# Mutations in an antibody Fv against an ASCH domain protein

The starting design is an antibody Fv that sits across loops and strands of its target, an ASCH domain-containing protein from Nostocales. All structures and outcomes here are computed predictions, untested by experiment.

Target sequence: MKALSVRQPWAWAIIYALKDIENRGWPIHYRGDILIHAAKTCTKKEYQVAREFCQGMGIVIPDLISLRRGQVIGIVTIVDCKFSQVASGWGLPGQYHWKLENPREITPIPYIGRLGIFEVPDDLVMEVAA

Starting design: VH: QVQLQESGPGLVKPSETLSLTCTVSGFSISDYNLHWVRQAPGKGLEWLGVIDDDGLTLYNTPFTSRLTISVDTSKNQFSLKLSSVTAADTAVYYCARDDNYILVHWGQGTLVTVSS VL: EIVLTQSPDFQSVTPKEKVTITCRASQSIDLSVHWYQQKPDQSPKLLIKHASQLQSGIPSRFSGSGSGTDFTLTINSLEAEDAATYYCQQNVNNRYTFGQGTKLEIK

Co-folded model of the target and the binder:
């Protein structure tokens, strides 16, 4: 199953806070489900920037120490990808906006991520019952 | 004031390991992805790979078995090791910083010659 | 996977002329082409990002266009300092590949 490594707390926001745009400097043609892998490192500076961004949207993020890292944490569906010069909700200007839908939890999987799109064995993936 | 500087031996014997370090200043490497690119004499640019501050890498396919890129955030340095070199690995080696997936800042390059 | 093919490989040009360099991708890369200038014994310098966006500090005589598979770098009034090798580069899937280069010389 395809997976993407995302820095915290943005990985948390995709699965739990309805973050529906992933910002990347490159386009994706794939459409369908993708696993969200939370990156191992999140600096205090990164966390604070994201906290301020989310606060401006009325979203309270978990404390830095409680965020899962180095783990696959959920599934989301990629439904579109467009380059945008204009900020839009979660979308930053001058980037590809990967439109995301249908976020859902899985039983977390400790996993070493990769840059770009990588594969995680399907038999490791267990969605959390609604 | 963003600066990247390659360093290492200019001459490496065939079958040995080419080892280079990029020392950076004016920024923290924990904030950026970092790349190695090379250029054989009279030839074009060839991307080798990228590393982030987690140590996650992505290598150009021909180099996956021979290339190791590593980062030392405490020294503001990252490095390249290319094993089992041949004369085809003679090139100018550049380190570069990725600004939102665009290679904007480059080191000056260092020539590495593979010869007996 | 993605191959970039530039044309021409070499061009001898007169100052003040318009120069056009093309870059063709083996598959669609949307707007993910970036153009670099490399002068002899120098590092590459970014000129254009995302097919058409001029990098800060680059003269307005440089422009880029295209999308999908076909891209163009244009120098509208060539100056002597523009003698260099030009590369297109793509970064789809966070993988970076360069075209083979186009060398411009001044007559």
């Amino acid at each position: 199953m395809k997976a993407l490594s995302v820095r915290q707390p943005w990985a948390w926001a995709i699965i739990y806070a309805l973050k529906d745009i992933e910002n990347r400097g490159w386009p994706i043609h794939y459409r369908g489900d993708i696993l969200i892998h939370a990156a191992k490192t999140c600096t205090k500076k990164e966390y604070q920037v994201a906290r301020e961004f989310c606060q401006g949207m009325g979203i309270v993020i978990p404390d830095l120490i409680s965020l899962r890292r180095g783990q696959v944490i959920g599934i989301v569906t990629i439904v579109d990808c467009k380059f945008s010069q204009v900020a839009s909700g979660w979308g930053l200007p001058g980037q590809y906006h990967w439109k995301l839908e249908n976020p859902r939890e899985i039983t977390p999987i400790p996993y070493i991520g990769r840059l770009g799109i990588f594969e995680v064995p399907d038999d490791l993936v267990m969605e959390v019952a609604a | 004031q963003v600066q990247l500087q390659e360093s290492g031996p200019g001459l490496v014997k065939p079958s040995e390991t080419l080892s280079l370090t990029c020392t950076v200043s004016g920024f923290s490497i924990s904030d950026y992805n970092l790349h190695w690119v090379r250029q054989a004499p009279g030839k074009g640019l060839e991307w080798l790979g990228v590393i982030d501050d987690d140590g996650l890498t992505l290598y150009n396919t021909p180099f996956t078995s021979r290339l190791t890129i590593s980062v030392d955030t405490s020294k503001n340095q990252f490095s390249l090791k290319l094993s089992s070199v041949t004369a085809a690995d003679t090139a100018v080696y550049y380190c570069a910083r990725d600004d939102n997936y665009i290679l904007v800042h480059w080191g000056q390059g260092t020539l590495v010659t593979v010869s007996s | 996977e993605i191959v970039l093919t530039q044309s021409p490989d070499f061009q001898s040009v007169t100052p003040k002329e318009k120069v056009t360099i093309t870059c063709r991708a083996s598959q669609s890369i949307d707007l993910s082409v970036h153009w670099y200038q490399q002068k002899p014994d120098q590092s590459p310098k970014l000129l254009i990002k995302h097919a058409s966006q001029l990098q800060s500090g680059i003269p307005s005589r440089f422009s880029g266009s295209g999308s999908g598979t076909d891209f163009t770098l244009t120098i509208n009034s060539l100056e002597a300092e523009d003698a260099a090798t030009y590369y297109c580069q793509q970064n789809v899937n966070n993988r970076y590949t360069f075209g083979q280069g186009t060398k411009l010389e001044i007559k």

H: and L: mark the binder's heavy and light chains, each numbered sequentially, and unprefixed residues belong to the target. CDR-H2 lies against Leu115 and reaches Arg7, Lys40 and Thr41. CDR-H3 and CDR-L3 meet the loop around Trp26, while CDR-L1 and CDR-L2 both touch Phe83. Each candidate is compared with the parent sequence, the best design so far.

## H:Tyr101Arg

In CDR-H3, H:Tyr101 rests against Arg24, Gly25 and Trp26. What happens to affinity when arginine replaces it?

Predicted affinity falls sharply. No reliable pose emerges, but a flexible, positive side chain may be a poor substitute for a ring beside Arg24.

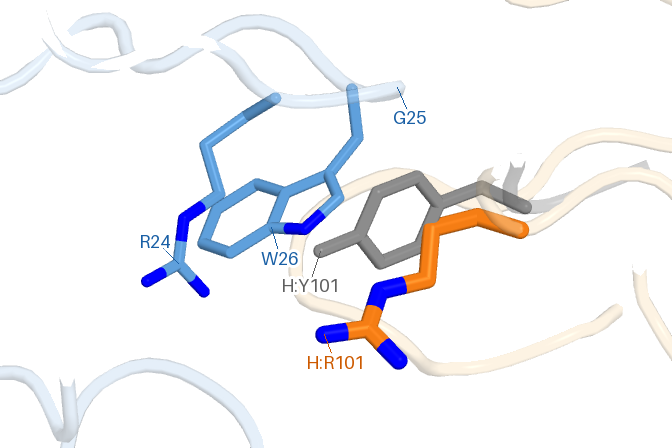
H:Tyr101Arg, with the old side chain gray, the new one orange, and target Arg24, Gly25 and Trp26 blue. In every panel, a dashed line is a polar contact in that particular model; only those that persist from model to model count as bonds in the text.

## H:Tyr101Phe

What's the binding verdict on phenylalanine, which removes only the hydroxyl from the ring lying against Arg24, Gly25 and Trp26?

No real change is predicted, so tyrosine stays. Phenylalanine keeps those contacts, suggesting that the hydroxyl contributes little.

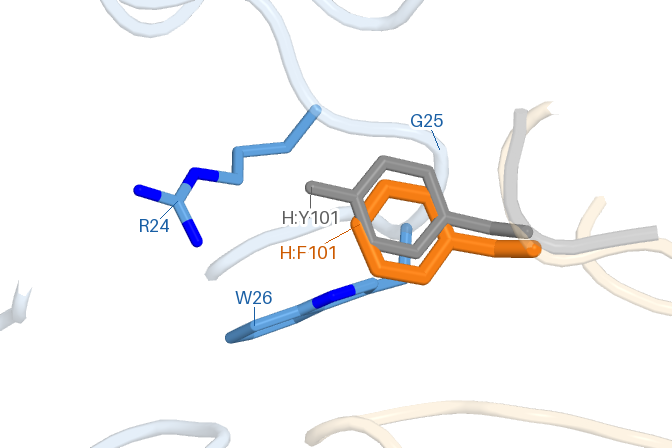
H:Tyr101Phe beside target Arg24, Gly25 and Trp26.

## L:Asn93Leu

L:Asn93 in CDR-L3 leans on Trp26. Is the leucine variant predicted to bind more strongly?

No, it appears to bind far more weakly. Without a dependable pose the cause is uncertain, though the site may need a polar amide.

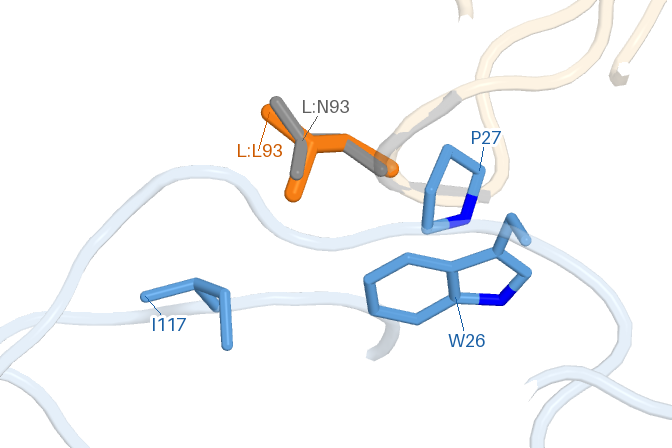
L:Asn93Leu with target Trp26, Pro27 and Ile117.

## L:Asn91Tyr

Also in CDR-L3, L:Asn91 hydrogen-bonds to the Gly25 backbone. How is binding affected by tyrosine here?

Very negatively, by prediction. The complex cannot be placed with confidence, perhaps because the ring is too bulky.

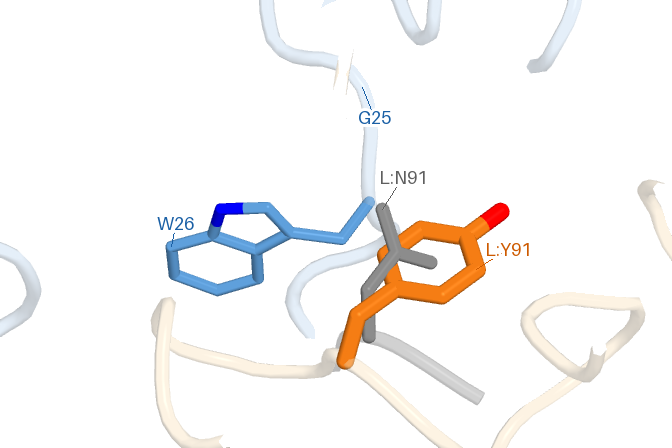
L:Asn91Tyr near target Gly25 and Trp26.

## H:Asp54Glu

H:Asp54 in CDR-H2 nestles against Lys40 and Thr41, hydrogen-bonding to both backbones and the threonine side chain. What happens to affinity with glutamate?

Predicted affinity rises, and this candidate becomes the parent sequence. Glutamate keeps those contacts and adds a salt bridge to Arg7, probably helped by the reach of its extra methylene.

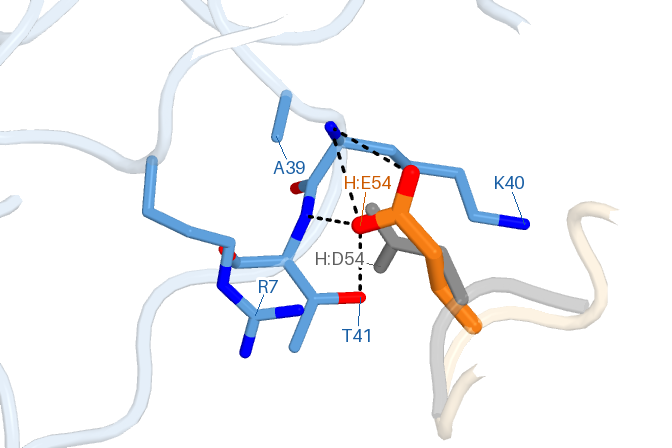
H:Asp54Glu among target Arg7, Ala39, Lys40 and Thr41.

## H:Tyr101Met

What's the verdict on trading the H:Tyr101 ring, still against Arg24, Gly25 and Trp26, for methionine?

Unfavorable: much weaker binding is predicted. Methionine retains only the Gly25 contact, which suggests that this surface needs a flat ring more than mere hydrophobicity.

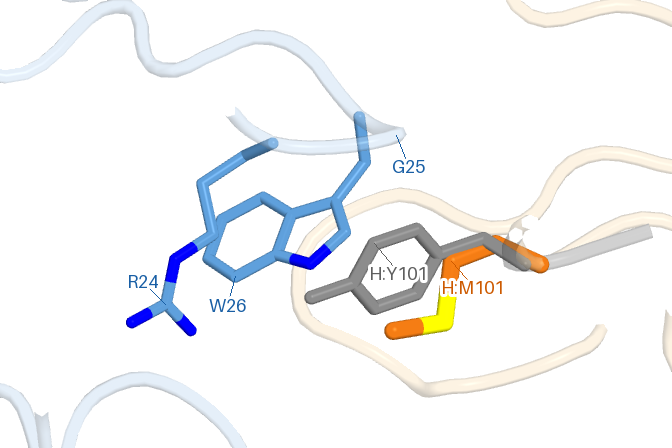
H:Tyr101Met beside target Arg24, Gly25 and Trp26.

## L:Ser28His

L:Ser28 in CDR-L1 hydrogen-bonds through its backbone to His29. Is a histidine variant predicted to bind more strongly?

No, it appears comparable, and serine stays. Packing against His29 replaces the hydrogen bond, possibly an even trade. L:Asn91 also loses its bond to Gly25, with no evident net cost.

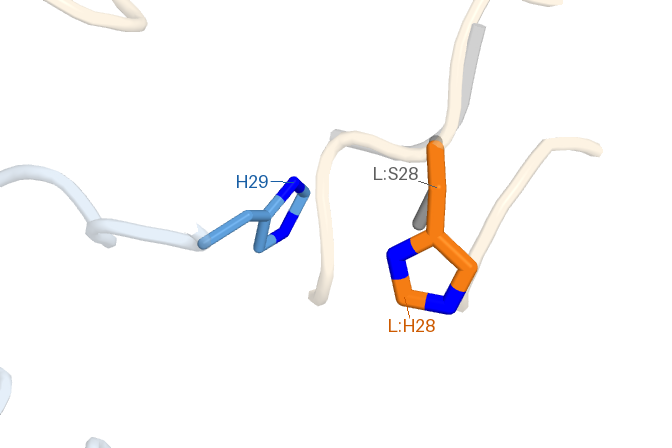
L:Ser28His next to target His29.

## L:Asn94Ile

L:Asn94 in CDR-L3 only grazes Trp26, Leu115 and Gly116. How does isoleucine affect binding?

Positively, in the prediction, and the mutation is carried forward. Isoleucine settles against all of them, likely burying a hydrophobic patch. Elsewhere, H:Asn100 gains a hydrogen bond to Gln95, while H:Glu54 loses its Arg7 salt bridge and H:Tyr101 its Arg24 contact.

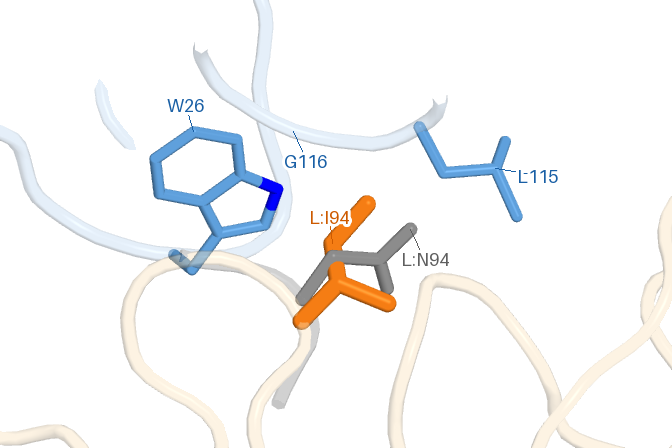
L:Asn94Ile with target Trp26, Leu115 and Gly116.

## L:Gln53Ile

L:Gln53 in CDR-L2 lies against Phe83, on a target strand. What happens to affinity when isoleucine is introduced?

Computed affinity rises, and isoleucine joins the parent sequence. The partner is still Phe83, so no new contact explains the gain, but a nonpolar side chain plausibly suits that ring better.

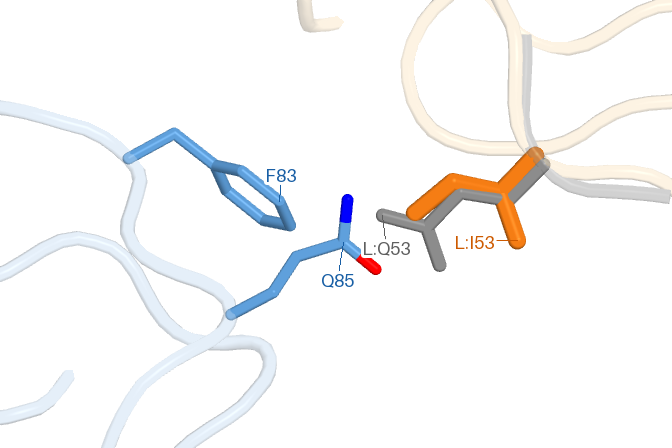
L:Gln53Ile near target Phe83 and Gln85.

## L:Ile94Arg

L:Ile94 now covers Trp26, Leu115 and Gly116. What's the verdict on arginine here?

Unfavorable: modelled binding is weaker. Arginine touches the same residues, so its aliphatic stem may partly stand in for isoleucine while its charge suits the patch poorly.

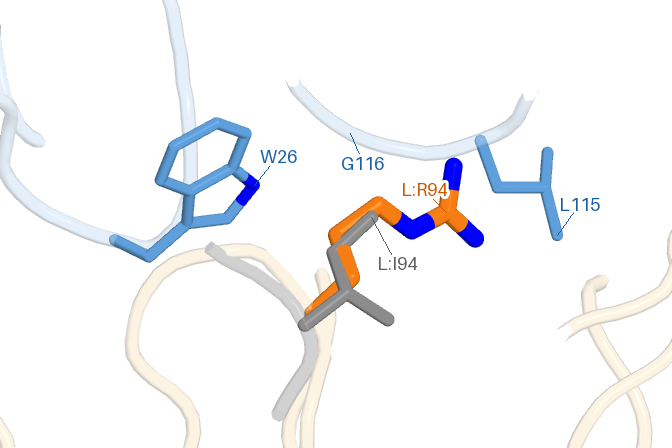
L:Ile94Arg with target Trp26, Leu115 and Gly116.

## L:Val92Thr

L:Val92 in CDR-L3 presses on Pro27. Is the threonine variant predicted to bind more strongly?

No, it appears to bind far more weakly. Threonine only skims Trp26 and Pro27. Its shape resembles valine's, so the likely fault is a hydroxyl where proline favors a methyl.

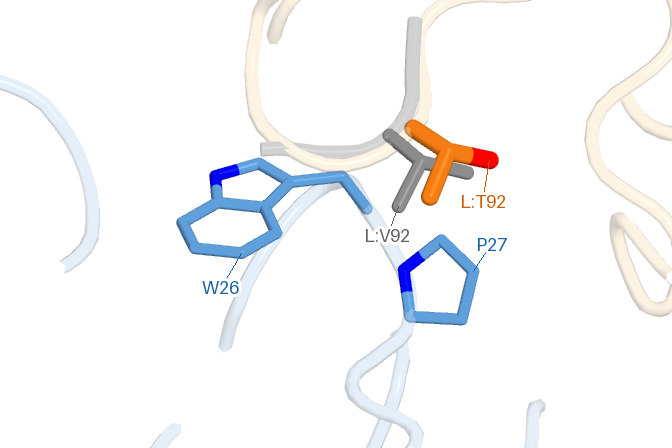
L:Val92Thr beside target Trp26 and Pro27.

## L:Asn91Phe

In the current parent sequence, L:Asn91 makes only glancing contact with Gly25 and Trp26. How is binding affected by phenylalanine?

Predicted binding suffers badly. The ring reaches Trp26, but H:Asn100 loses its bond to Gln95. As with tyrosine, bulk here may disturb the neighboring loops.

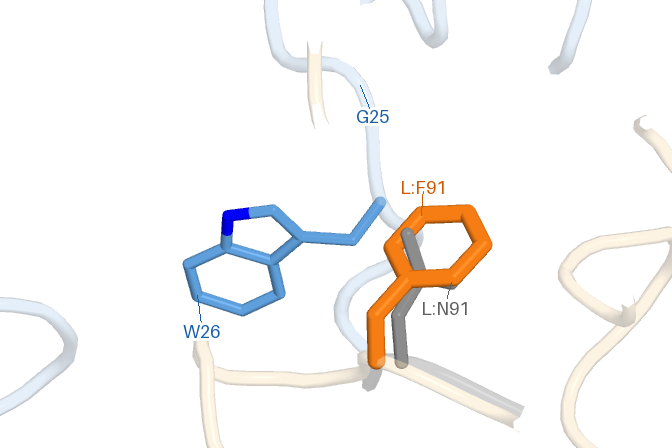
L:Asn91Phe near target Gly25 and Trp26.

## L:Ile94Gly

What happens to affinity when glycine removes the L:Ile94 side chain from Trp26, Leu115 and Gly116?

Predicted affinity falls steeply. Only a faint Trp26 contact remains, and hydrogen bonds elsewhere to Gln95, His29 and Ile117 disappear. Isoleucine may therefore steady the wider interface as well as fill its own patch.

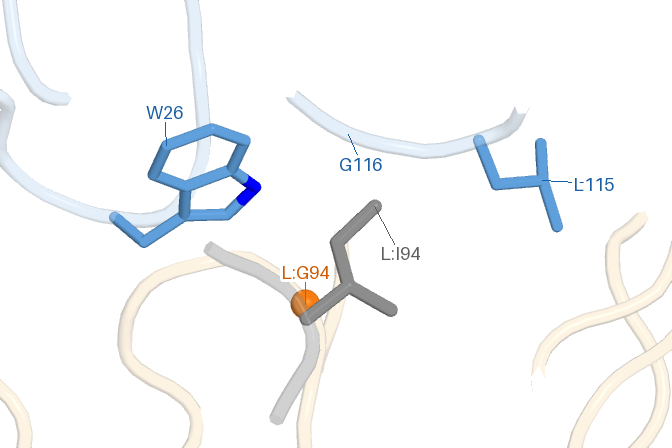
L:Ile94Gly with target Trp26, Leu115 and Gly116.

## L:Asn93Gly

L:Asn93 now touches Trp26 and Ile117 and hydrogen-bonds to the Ile117 backbone. What's the verdict on glycine?

Unfavorable: far weaker binding is expected. Glycine merely brushes Trp26 and Pro27, and the lost packing and hydrogen bond probably account for the drop.

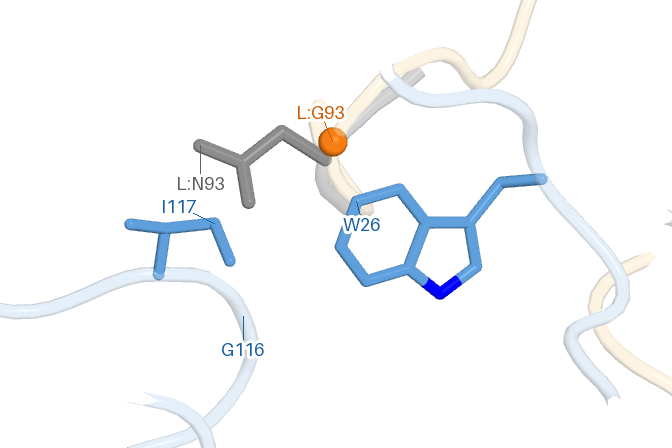
L:Asn93Gly near target Trp26, Gly116 and Ile117.

## L:Asn93Asp

Aspartate has nearly the shape of the asparagine that meets Trp26 and Ile117. Is this variant predicted to bind more strongly?

No, it appears to bind more weakly. Aspartate keeps the Trp26 contact but loses Ile117, and L:Ser32 loses a hydrogen bond to Tyr96. Like leucine and glycine, aspartate lacks a side-chain hydrogen-bond donor, which may be what this position needs.

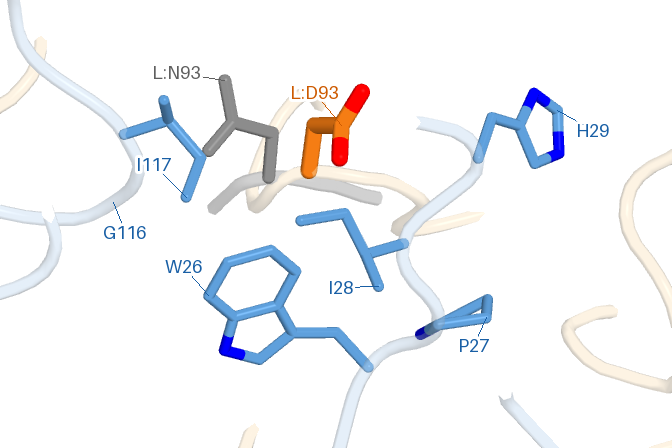
L:Asn93Asp among target Trp26, Pro27, Gly116 and Ile117.

## L:Leu31Val

L:Leu31 in CDR-L1 contacts Phe83, and its backbone hydrogen-bonds to Tyr96. How is binding affected by valine?

It isn't, really, according to the prediction, so leucine stays. Valine keeps both interactions and also rests against Tyr96, suggesting that either aliphatic side chain serves.

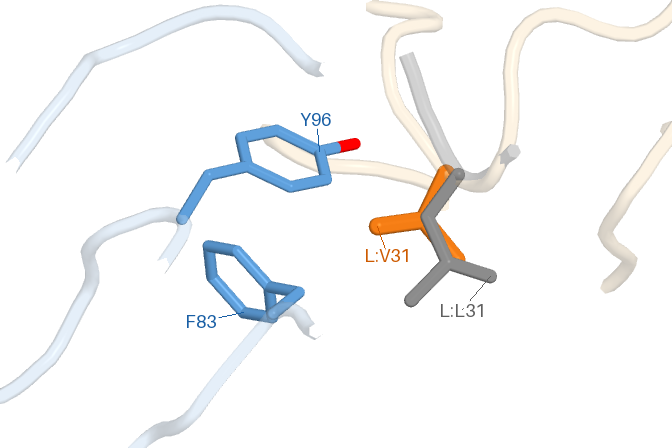
L:Leu31Val beside target Phe83 and Tyr96.

## What the target wants from a binder

The best design carries H:Asp54Glu, L:Asn94Ile and L:Gln53Ile. It is predicted to bind far better than the starting design, with a confidently modelled interface.

Final design: VH: QVQLQESGPGLVKPSETLSLTCTVSGFSISDYNLHWVRQAPGKGLEWLGVIDDEGLTLYNTPFTSRLTISVDTSKNQFSLKLSSVTAADTAVYYCARDDNYILVHWGQGTLVTVSS VL: EIVLTQSPDFQSVTPKEKVTITCRASQSIDLSVHWYQQKPDQSPKLLIKHASILQSGIPSRFSGSGSGTDFTLTINSLEAEDAATYYCQQNVNIRYTFGQGTKLEIK

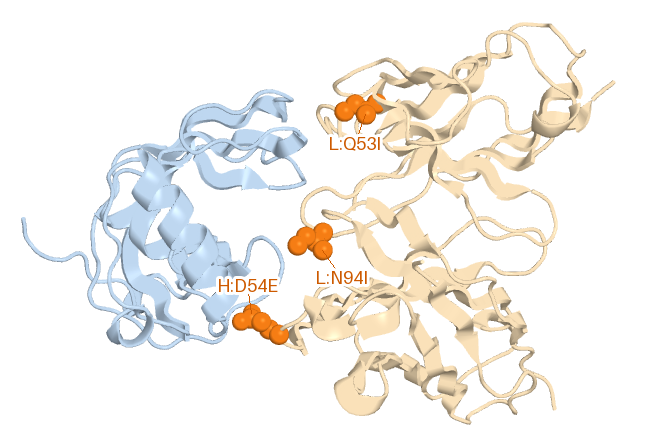
The final complex, with the target pale blue, the binder pale orange, and side chains that differ from the start as orange spheres.

The predictions favor a close fit around the target's Gly25, Trp26 and Pro27. That means an aromatic ring at H:101, nonpolar valine at L:92, asparagine at L:93 to bond with the Ile117 backbone, and isoleucine at L:94 to span Trp26 and Leu115. Farther out, they favor glutamate at H:54 against Lys40 and Thr41, and isoleucine at L:53 against Phe83. Leucine or valine serves at L:31, and serine or histidine at L:28.

They disfavor losing the ring at H:101, placing an aromatic ring at L:91, adding a hydroxyl at L:92, removing the amide at L:93, and putting arginine or glycine at L:94.